Reshaping a nanobody's interface with a RelE/StbE toxin

The target is an addiction module toxin of the RelE/StbE family, from Coriobacteriales. The site spans a strand near its N-terminus and neighbouring helices, where lysines lie among hydrophobic side chains. The binder is a nanobody, with binding loops CDR1, CDR2 and CDR3.

Target sequence: MFEIKVEAQFKVDYKRTMRMHPQLKSEFKAAVAELVAHGSLPAEYGAHELSNPGGNYNGHIDFHLSDGLVDVVVLYLPHKTNPMIRLVRMGTHQELFQGPLG

Starting nanobody: QVQLVESGGGLVQPGGSLRLSCAASGFSSAGLTIELMGWFRQAPGQGLEAVAAILILLGLAYYADSVKGRFTISRDNSKNTLYLQMNSLRAEDTAVYYCAASTRMTLGLGLDSDYWGQGTLVTVSS

Co-folded model of the target and the binder:
């Protein structure tokens, strides 16, 4: 079983995103339940590790909600040695990768 | 003033049910945001045991293995009240139950929760 640590910025991102897309709450909660249980997501989430040397999110894992119907990306970071996952960011590609660094 | 107040404890027969409540007050006016709430218990001569917790932002719950499937934690968003529904009660559930709250956003409530109630006694006995 994995611990979930929620970053302060994630809380802000989550509230903004779910205000605009409240229908995504149940899917996101299901994804976090998978992370708590297994430390990883089933393949249908399309999770992959970001490789961006020198970037803010190098080594983070992203996945998409709603299978691309809505542009919402979730960034998380597994702990290297402990069964813990940090929820780091949530938002559109523009909000996370093309705006001010978070 | 910040306060957590438990209620709903009492004497119940084995196999019975109880619902505990915890009312939180004063946090917003103190500038505090509760991020995690939960229930702990302490049986006579025992250490403190985490029973269940809920991470409020996400609505995610944690349960101790000893209570999974029998206890349900829930929260009434409109009343700032935490509940513990306890079903299929057993003698080993006899304990003082404490409500606790934390400003940390970590599911997996530890013994270093920031705020505690005074406790409510649950006795399961014939």
């Amino acid at each position: 079983m994995f611990e979930i640590k929620v970053e302060a910025q994630f809380k802000v991102d989550y509230k903004r995103t779910m205000r605009m897309h409240p229908q995504l709450k149940s899917e996101f909660k299901a994804a976090v339940a998978e992370l708590v249980a297994h430390g990883s997501l089933p393949a249908e989430y399309g999770a992959h590790e970001l490789s961006n040397p020198g970037g803010n999110y190098n080594g983070h894992i992203d996945f998409h909600l709603s299978d691309g119907l809505v542009d919402v990306v979730v960034l998380y970071l597994p702990h290297k040695t402990n069964p813990m996952i940090r929820l780091v960011r949530m938002g559109t590609h523009q909000e996370l990768f093309q705006g001010p660094l978070g | 003033q910040v306060q957590l107040v438990e209620s709903g404890g009492g004497l119940v027969q084995p196999g019975g049910s109880l619902r505990l409540s915890c009312a939180a007050s004063g946090f917003s006016s103190a500038g505090l945001t509760i991020e995690l709430m939960g229930w702990f218990r302490q049986a006579p001569g025992q250490g403190l045991e985490a029973v269940a917790a809920i991470l409020i932002l996400l609505g995610l719950a944690y349960y101790a293995d000893s209570v999974k499937g029998r206890f349900t934690i829930s929260r009434d968003n409109s009343k700032n009240t935490l509940y513990l529904q306890m079903n299929s009660l057993r003698a080993e559930d006899t304990a003082v139950y404490y409500c606790a709250a934390s400003t940390r956003m970590t599911l997996g409530l530890g013994l270093d929760s920031d705020y505690w109630g005074q406790g409510t006694l649950v006795t399961v006995s014939s």

Every structure and effect here is computed, and none is confirmed by experiment. Numbering runs sequentially along each chain, with no antibody scheme. Each round mutates the best nanobody so far, called the reference, and only improvements carry forward.

Round 1 puts alanine in place of Thr106 and tyrosine in place of Leu107, in CDR3. Thr106 grazes target Ile4 and Lys5, while Leu107 shares a backbone hydrogen bond with that isoleucine. After these mutations, the binder is predicted to bind more loosely. No reliable bound structure emerges, and neither change can be blamed alone.

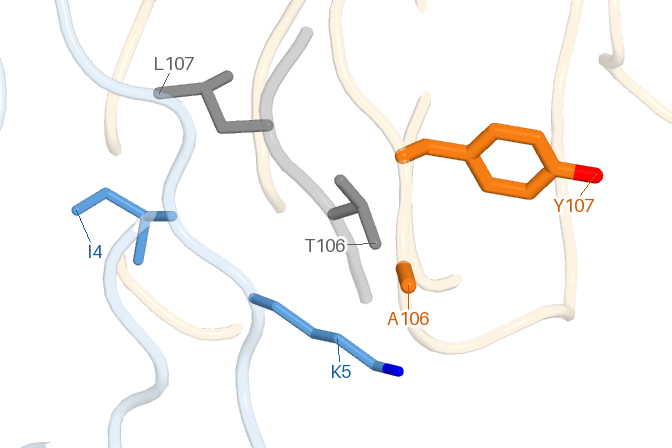
Ala106 and Tyr107 overlaid on the earlier pose near target Ile4 and Lys5, with old side chains gray, new ones orange and target residues blue. These views use one predicted model apiece and draw its polar contacts as dashes; a bond that most other predictions lack is treated as absent in the text.

Round 2 tries valine in place of Thr33, a CDR1 residue that brushes target Lys11. Compared with the reference, this binder shows a predicted loss of affinity. Its placement is uncertain, and so faint a contact does not explain the loss.

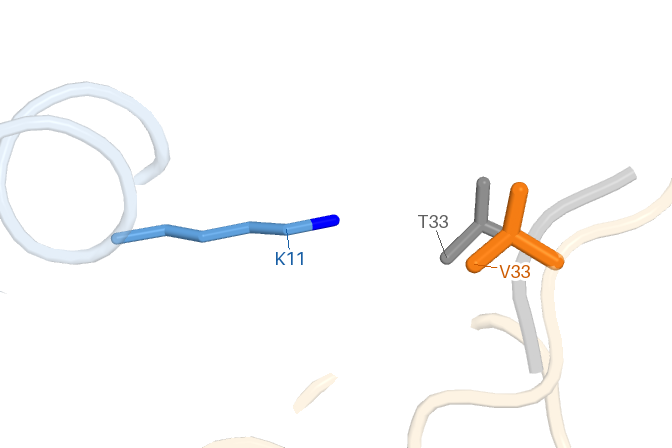
Valine in place of Thr33, with target Lys11.

Round 3 brings methionine in place of Leu60 in CDR2 and glutamate in place of Met105 in CDR3. Leu60 rests against target Lys29 and Val32. Met105 lies against target Val6 and Lys11, bonding backbone to backbone with the valine. The substitutions reduce predicted affinity. No dependable complex results, though a charge beside the target's valine may be costly.

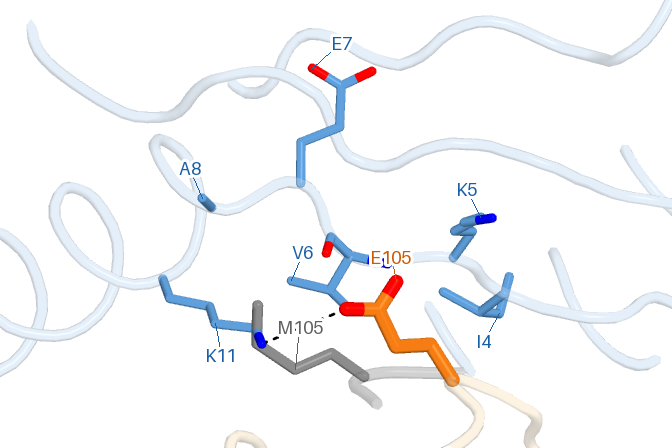
Glutamate in place of Met105, with target Ile4 through Ala8 and Lys11.

Round 4 puts serine in place of Met105 and phenylalanine in place of Leu107, the residues bonded to the target strand at Val6 and Ile4. The variant's affinity is estimated to be lower than the reference's. With no trustworthy structure, the cause stays open.

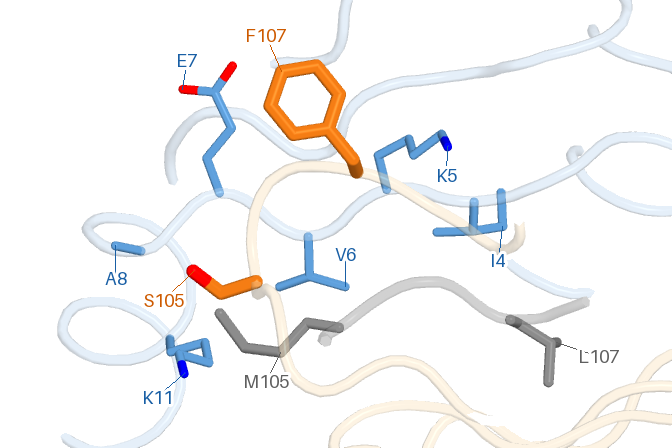
The Ser105 and Phe107 mutations, with target Ile4 through Ala8 and Lys11.

Round 5 tries isoleucine in place of Leu58, which meets target Tyr14 and Phe28 from CDR2, and glutamate in place of Thr106, which skims the target strand. In this model, the pair appears to leave the binder better at binding, and it becomes the reference. Ile58 keeps both aromatic partners and adds target Val32, Glu106 lies against target Lys5, and binder Leu60 reaches target Ala33. Fuller hydrophobic packing and an acid near a lysine could both contribute.

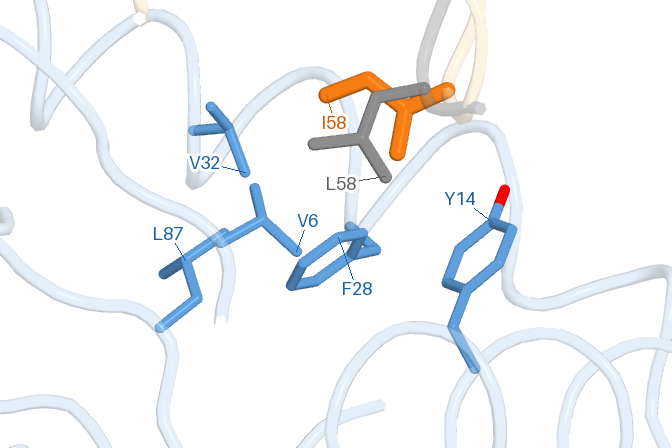
Isoleucine in place of Leu58, with target Tyr14, Phe28 and Val32.

Round 6 puts proline in place of Gly59 in CDR2 and serine in place of Gly108 in CDR3. Gly59 makes a backbone hydrogen bond to target Lys29, and Gly108 grazes target Glu3 and Ile4. After both changes, the binder is expected to bind more loosely. Its position is unresolved, but proline's rigid ring may distort CDR2.

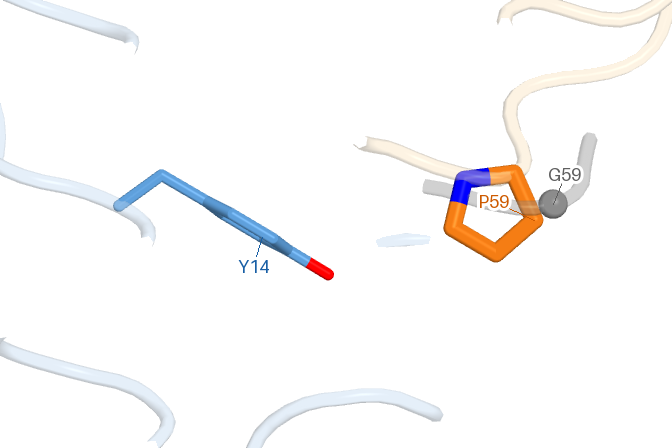
Proline in place of Gly59, with target Tyr14.

Round 7 tests tyrosine in place of Leu57, a CDR2 residue nestled among target Lys11, Tyr14 and Lys15. Against the reference, this binder shows a large predicted loss of affinity. No convincing complex forms, perhaps because the ring is too bulky for this spot on the helix.

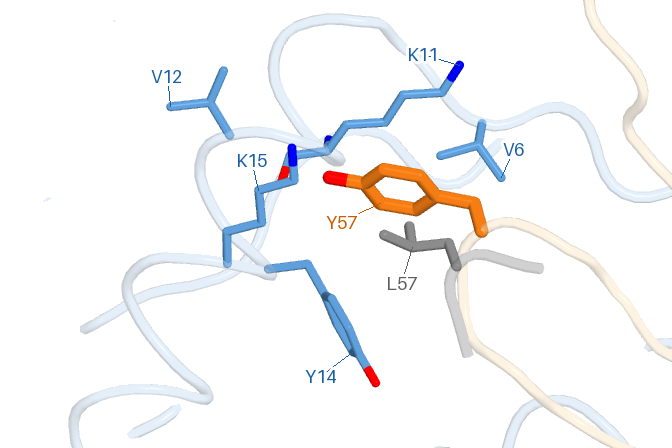
Tyrosine in place of Leu57, with target Lys11, Tyr14 and Lys15.

Round 8 puts isoleucine in place of Glu35, which forms a salt bridge from CDR1 to target Lys11. The substitution sharply reduces predicted affinity. The new arrangement is uncertain, but isoleucine cannot pair with a charge, so the missing bridge is the likely cause.

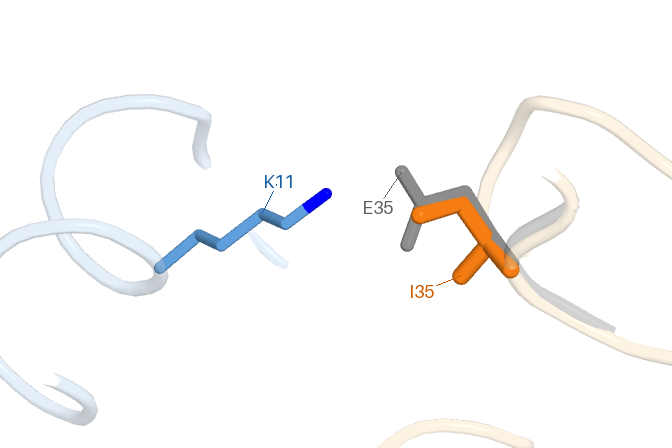
Isoleucine in place of Glu35, overlaid on the earlier pose beside target Lys11.

Round 9 brings glutamate in place of Gly59, bonded to target Lys29, and leucine in place of Tyr62, which touches target Met1 from CDR2. Affinity is estimated to be higher than the reference's, so both carry forward. Glu59 keeps the backbone bond, and Leu62 meets target Val36. The new hydrophobic contact may help, as may negative charge near the lysine.

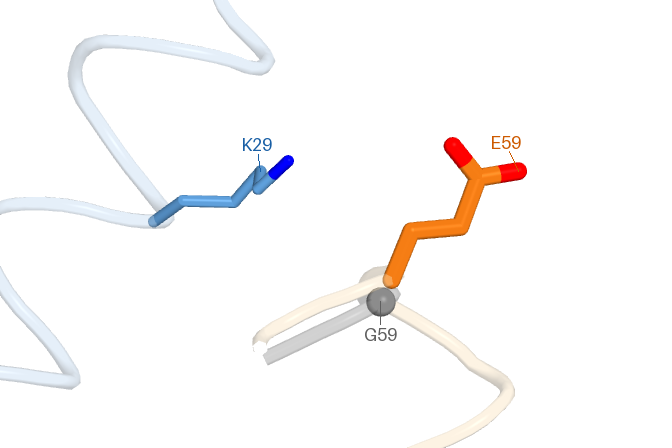
Glutamate in place of Gly59, with target Lys29.

Round 10 tries tyrosine in place of Leu60 and glycine in place of Leu107. Leu60 covers target Lys29, Val32 and Ala33, while Leu107 now rests on target Ile4 and Val6 besides making its backbone bond. As modelled, the binder appears far worse at binding, and it finds no settled position. Glycine may loosen the strand pairing, or tyrosine's hydroxyl may suit the hydrophobic patch poorly.

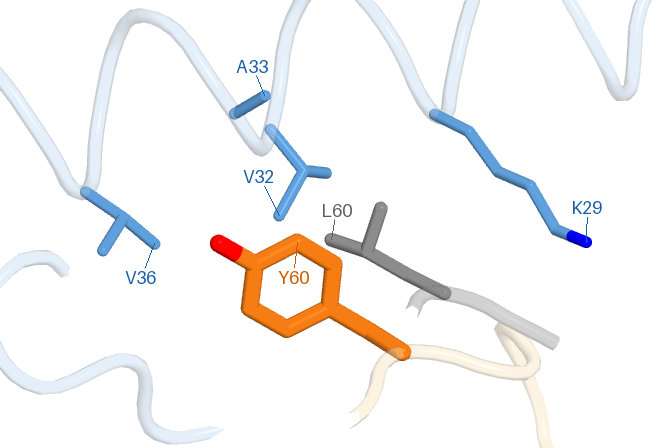
Tyrosine in place of Leu60, with target Lys29, Val32, Ala33 and Val36.

Round 11 puts phenylalanine in place of Leu60, on that same patch, and serine in place of Met105, against target Val6 and Lys11. After these mutations, the binder is predicted to bind tighter and becomes the reference. Phe60 spans target Val32, Ala33 and Val36, a plausible home for a nonpolar ring. Ser105 keeps its contacts with target Val6 and hydrogen-bonds to target Lys11, which binder Glu35 now also presses against. Binder Leu62 shifts from target Val36 to Met1, and binder Ile58 leaves target Val32.

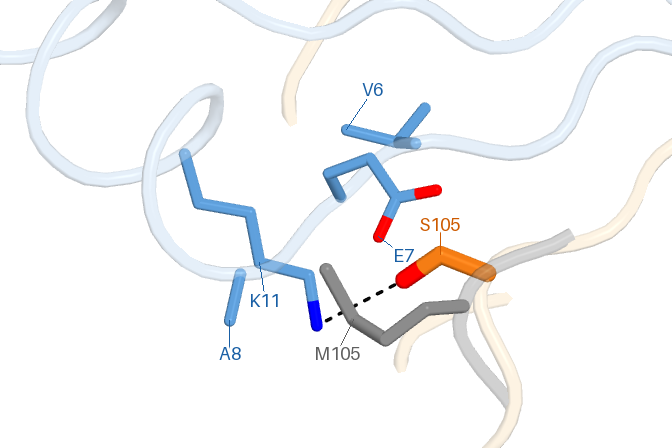
Serine in place of Met105, with target Val6 through Ala8 and Lys11.

Round 12 tests histidine in place of Gly108, which just reaches target Glu3. Compared with the reference, the binder shows essentially no change in predicted affinity, so glycine stays. His108 leans on that glutamate, but binder Glu106 also nears its like charge and binder Leu109 loses target Met1. These effects may cancel.

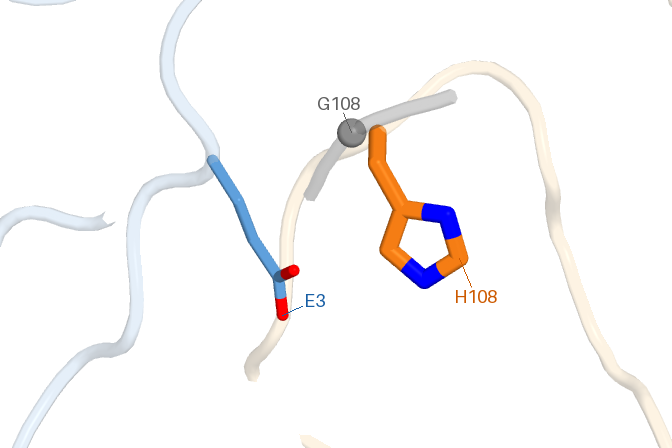
Histidine in place of Gly108, with target Glu3.

Round 13 brings lysine in place of Ser105, bonded to target Val6 and Lys11, and phenylalanine in place of Leu107, bonded to target Ile4. The substitutions reduce computed affinity. Lys105 only grazes target Val6 and Ala8, and Phe107 scarcely meets target Ile4. Losing both backbone bonds probably matters, and target Lys11 may repel the added charge.

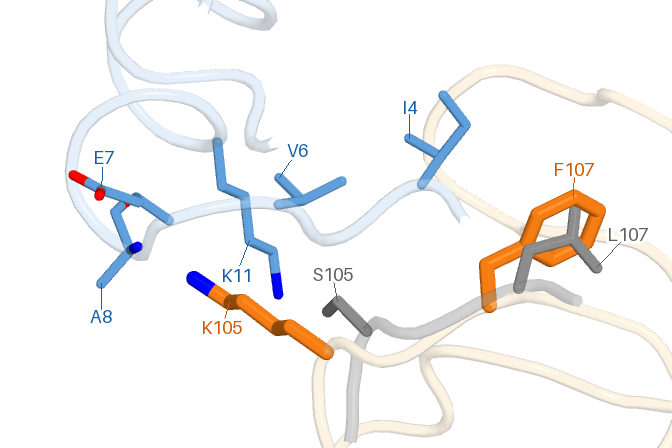
The Lys105 and Phe107 mutations, with target Ile4, Val6, Ala8 and Lys11.

Round 14 puts glutamine in place of Glu35 and tryptophan in place of Leu57, both partners of target Lys11. Affinity is estimated to be far below the reference's, with no reliable structure. Lost charge and added bulk are both plausible causes, echoing rounds 7 and 8.

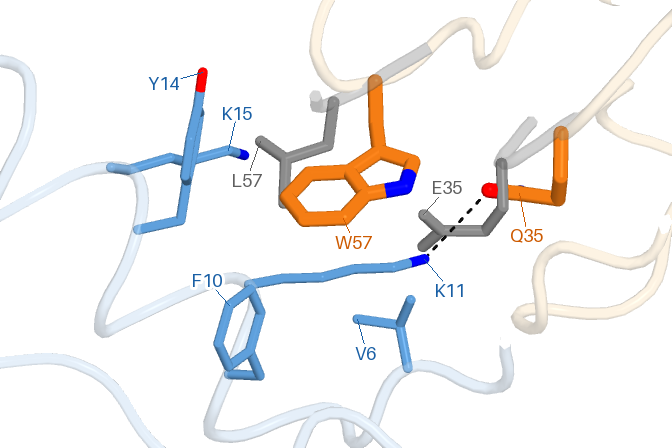
The Gln35 and Trp57 mutations, with target Lys11, Tyr14 and Lys15.

Round 15 tries alanine in place of Glu35, bridged to target Lys11, and aspartate in place of Gly108, beside target Glu3. In this model, the pair appears to leave the binder much worse at binding. Ala35 makes no lasting contact, while binder Asp108 and Glu106 sit close to target Glu3. An attraction seems to have been traded for repulsion.

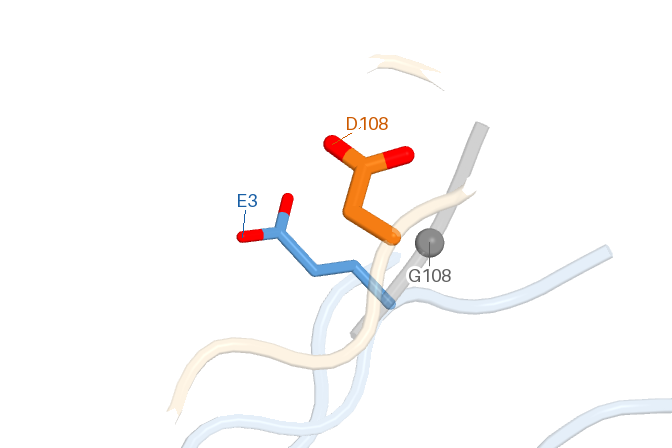
Aspartate in place of Gly108, with target Glu3.

Round 16 puts methionine in place of Ser105, which hydrogen-bonds to target Val6 and Lys11. After this mutation, the binder is expected to bind tighter, and it becomes the reference. Met105 keeps the backbone bond and lies along both residues, suggesting that nonpolar packing outweighs serine's bond to the lysine. This design differs from round 9's only by Phe60, so that ring earns the credit for round 11.

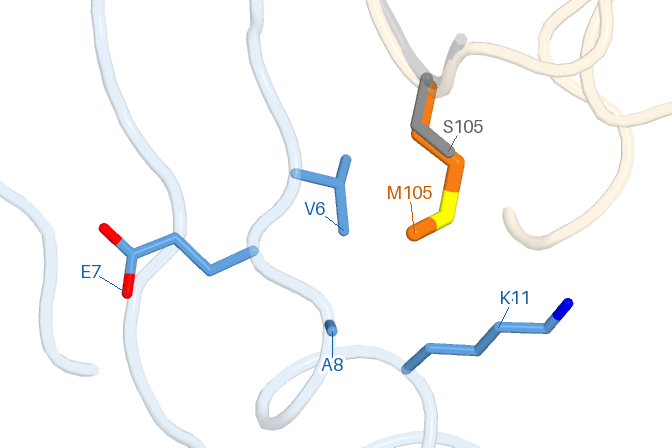
Methionine in place of Ser105, with target Val6 through Ala8 and Lys11.

Round 17 tests tyrosine in place of Ser113, a CDR3 residue with no consistent target contact. Relative to the reference, the binder shows a gain in predicted affinity, and the mutation is kept. Tyr113 has no steady partner on the target either, so contacts do not explain the gain.

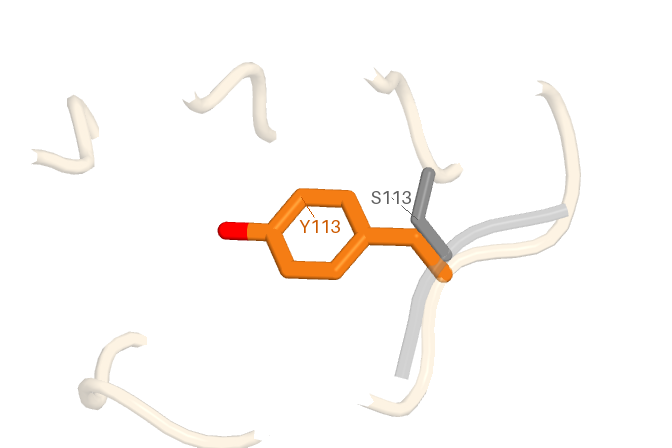
Tyrosine in place of Ser113, with no target residue near enough to draw.

Round 18 puts tyrosine in place of Ile58, currently against target Tyr14, Phe28 and Val32, and isoleucine in place of Met105, against target Val6 and Lys11. The substitutions greatly reduce predicted affinity. Tyr58 meets target Val6, Phe10 and Tyr14, Ile105 misses target Lys11, and binder Phe60 trades target Ala33 and Val36 for Phe28. Binder Glu59 swaps its backbone bond to target Lys29 for a salt bridge. The larger ring may push CDR2 out of position, though neither mutation is tested alone.

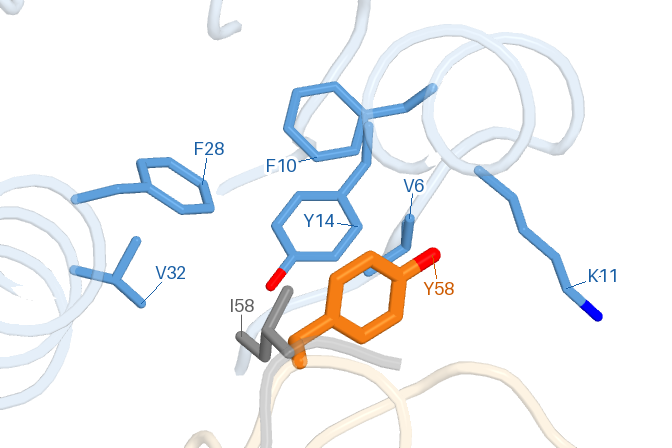
Tyrosine in place of Ile58, with target Val6, Phe10, Tyr14, Phe28 and Val32.

The best design is the reference from round 17, predicted to bind far better than the start, with a confidently modelled interface. Its mutations are Ile58, Glu59, Phe60, Leu62, Glu106 and Tyr113.

Final nanobody: QVQLVESGGGLVQPGGSLRLSCAASGFSSAGLTIELMGWFRQAPGQGLEAVAAILILIEFALYADSVKGRFTISRDNSKNTLYLQMNSLRAEDTAVYYCAASTRMELGLGLDYDYWGQGTLVTVSS

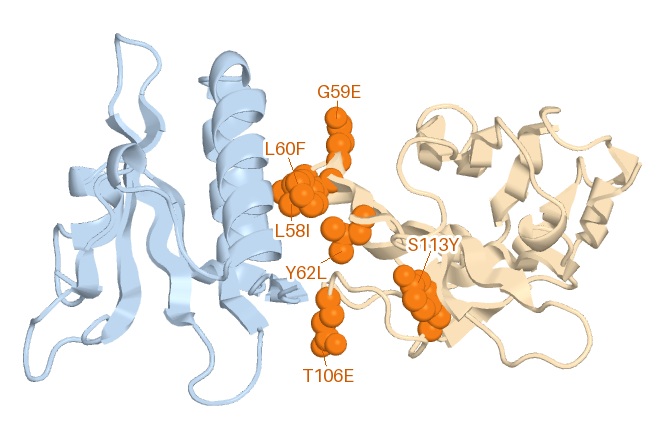
The final complex, with the target pale blue, the binder pale orange and side chains that differ from the start as orange spheres.

On the target's helices, the predictions favor an acid at binder position 35 to pair with target Lys11, and a hydrophobic CDR2 with leucine at 57, isoleucine at 58 and phenylalanine at 60. Glutamate at 59 and leucine at 62 are favored as a pair. Along the target's strand, they favor backbone hydrogen bonds from binder Met105 and Leu107, with Glu106 beside target Lys5. Binder Tyr113 is favored for reasons unseen. The predictions argue against removing the charge at 35 or putting a large ring at 57. On the weaker evidence of paired mutations, they also discourage tyrosine at 58 or 60, proline at 59, charge at 105, replacing Leu107, and an acid at 108 facing target Glu3.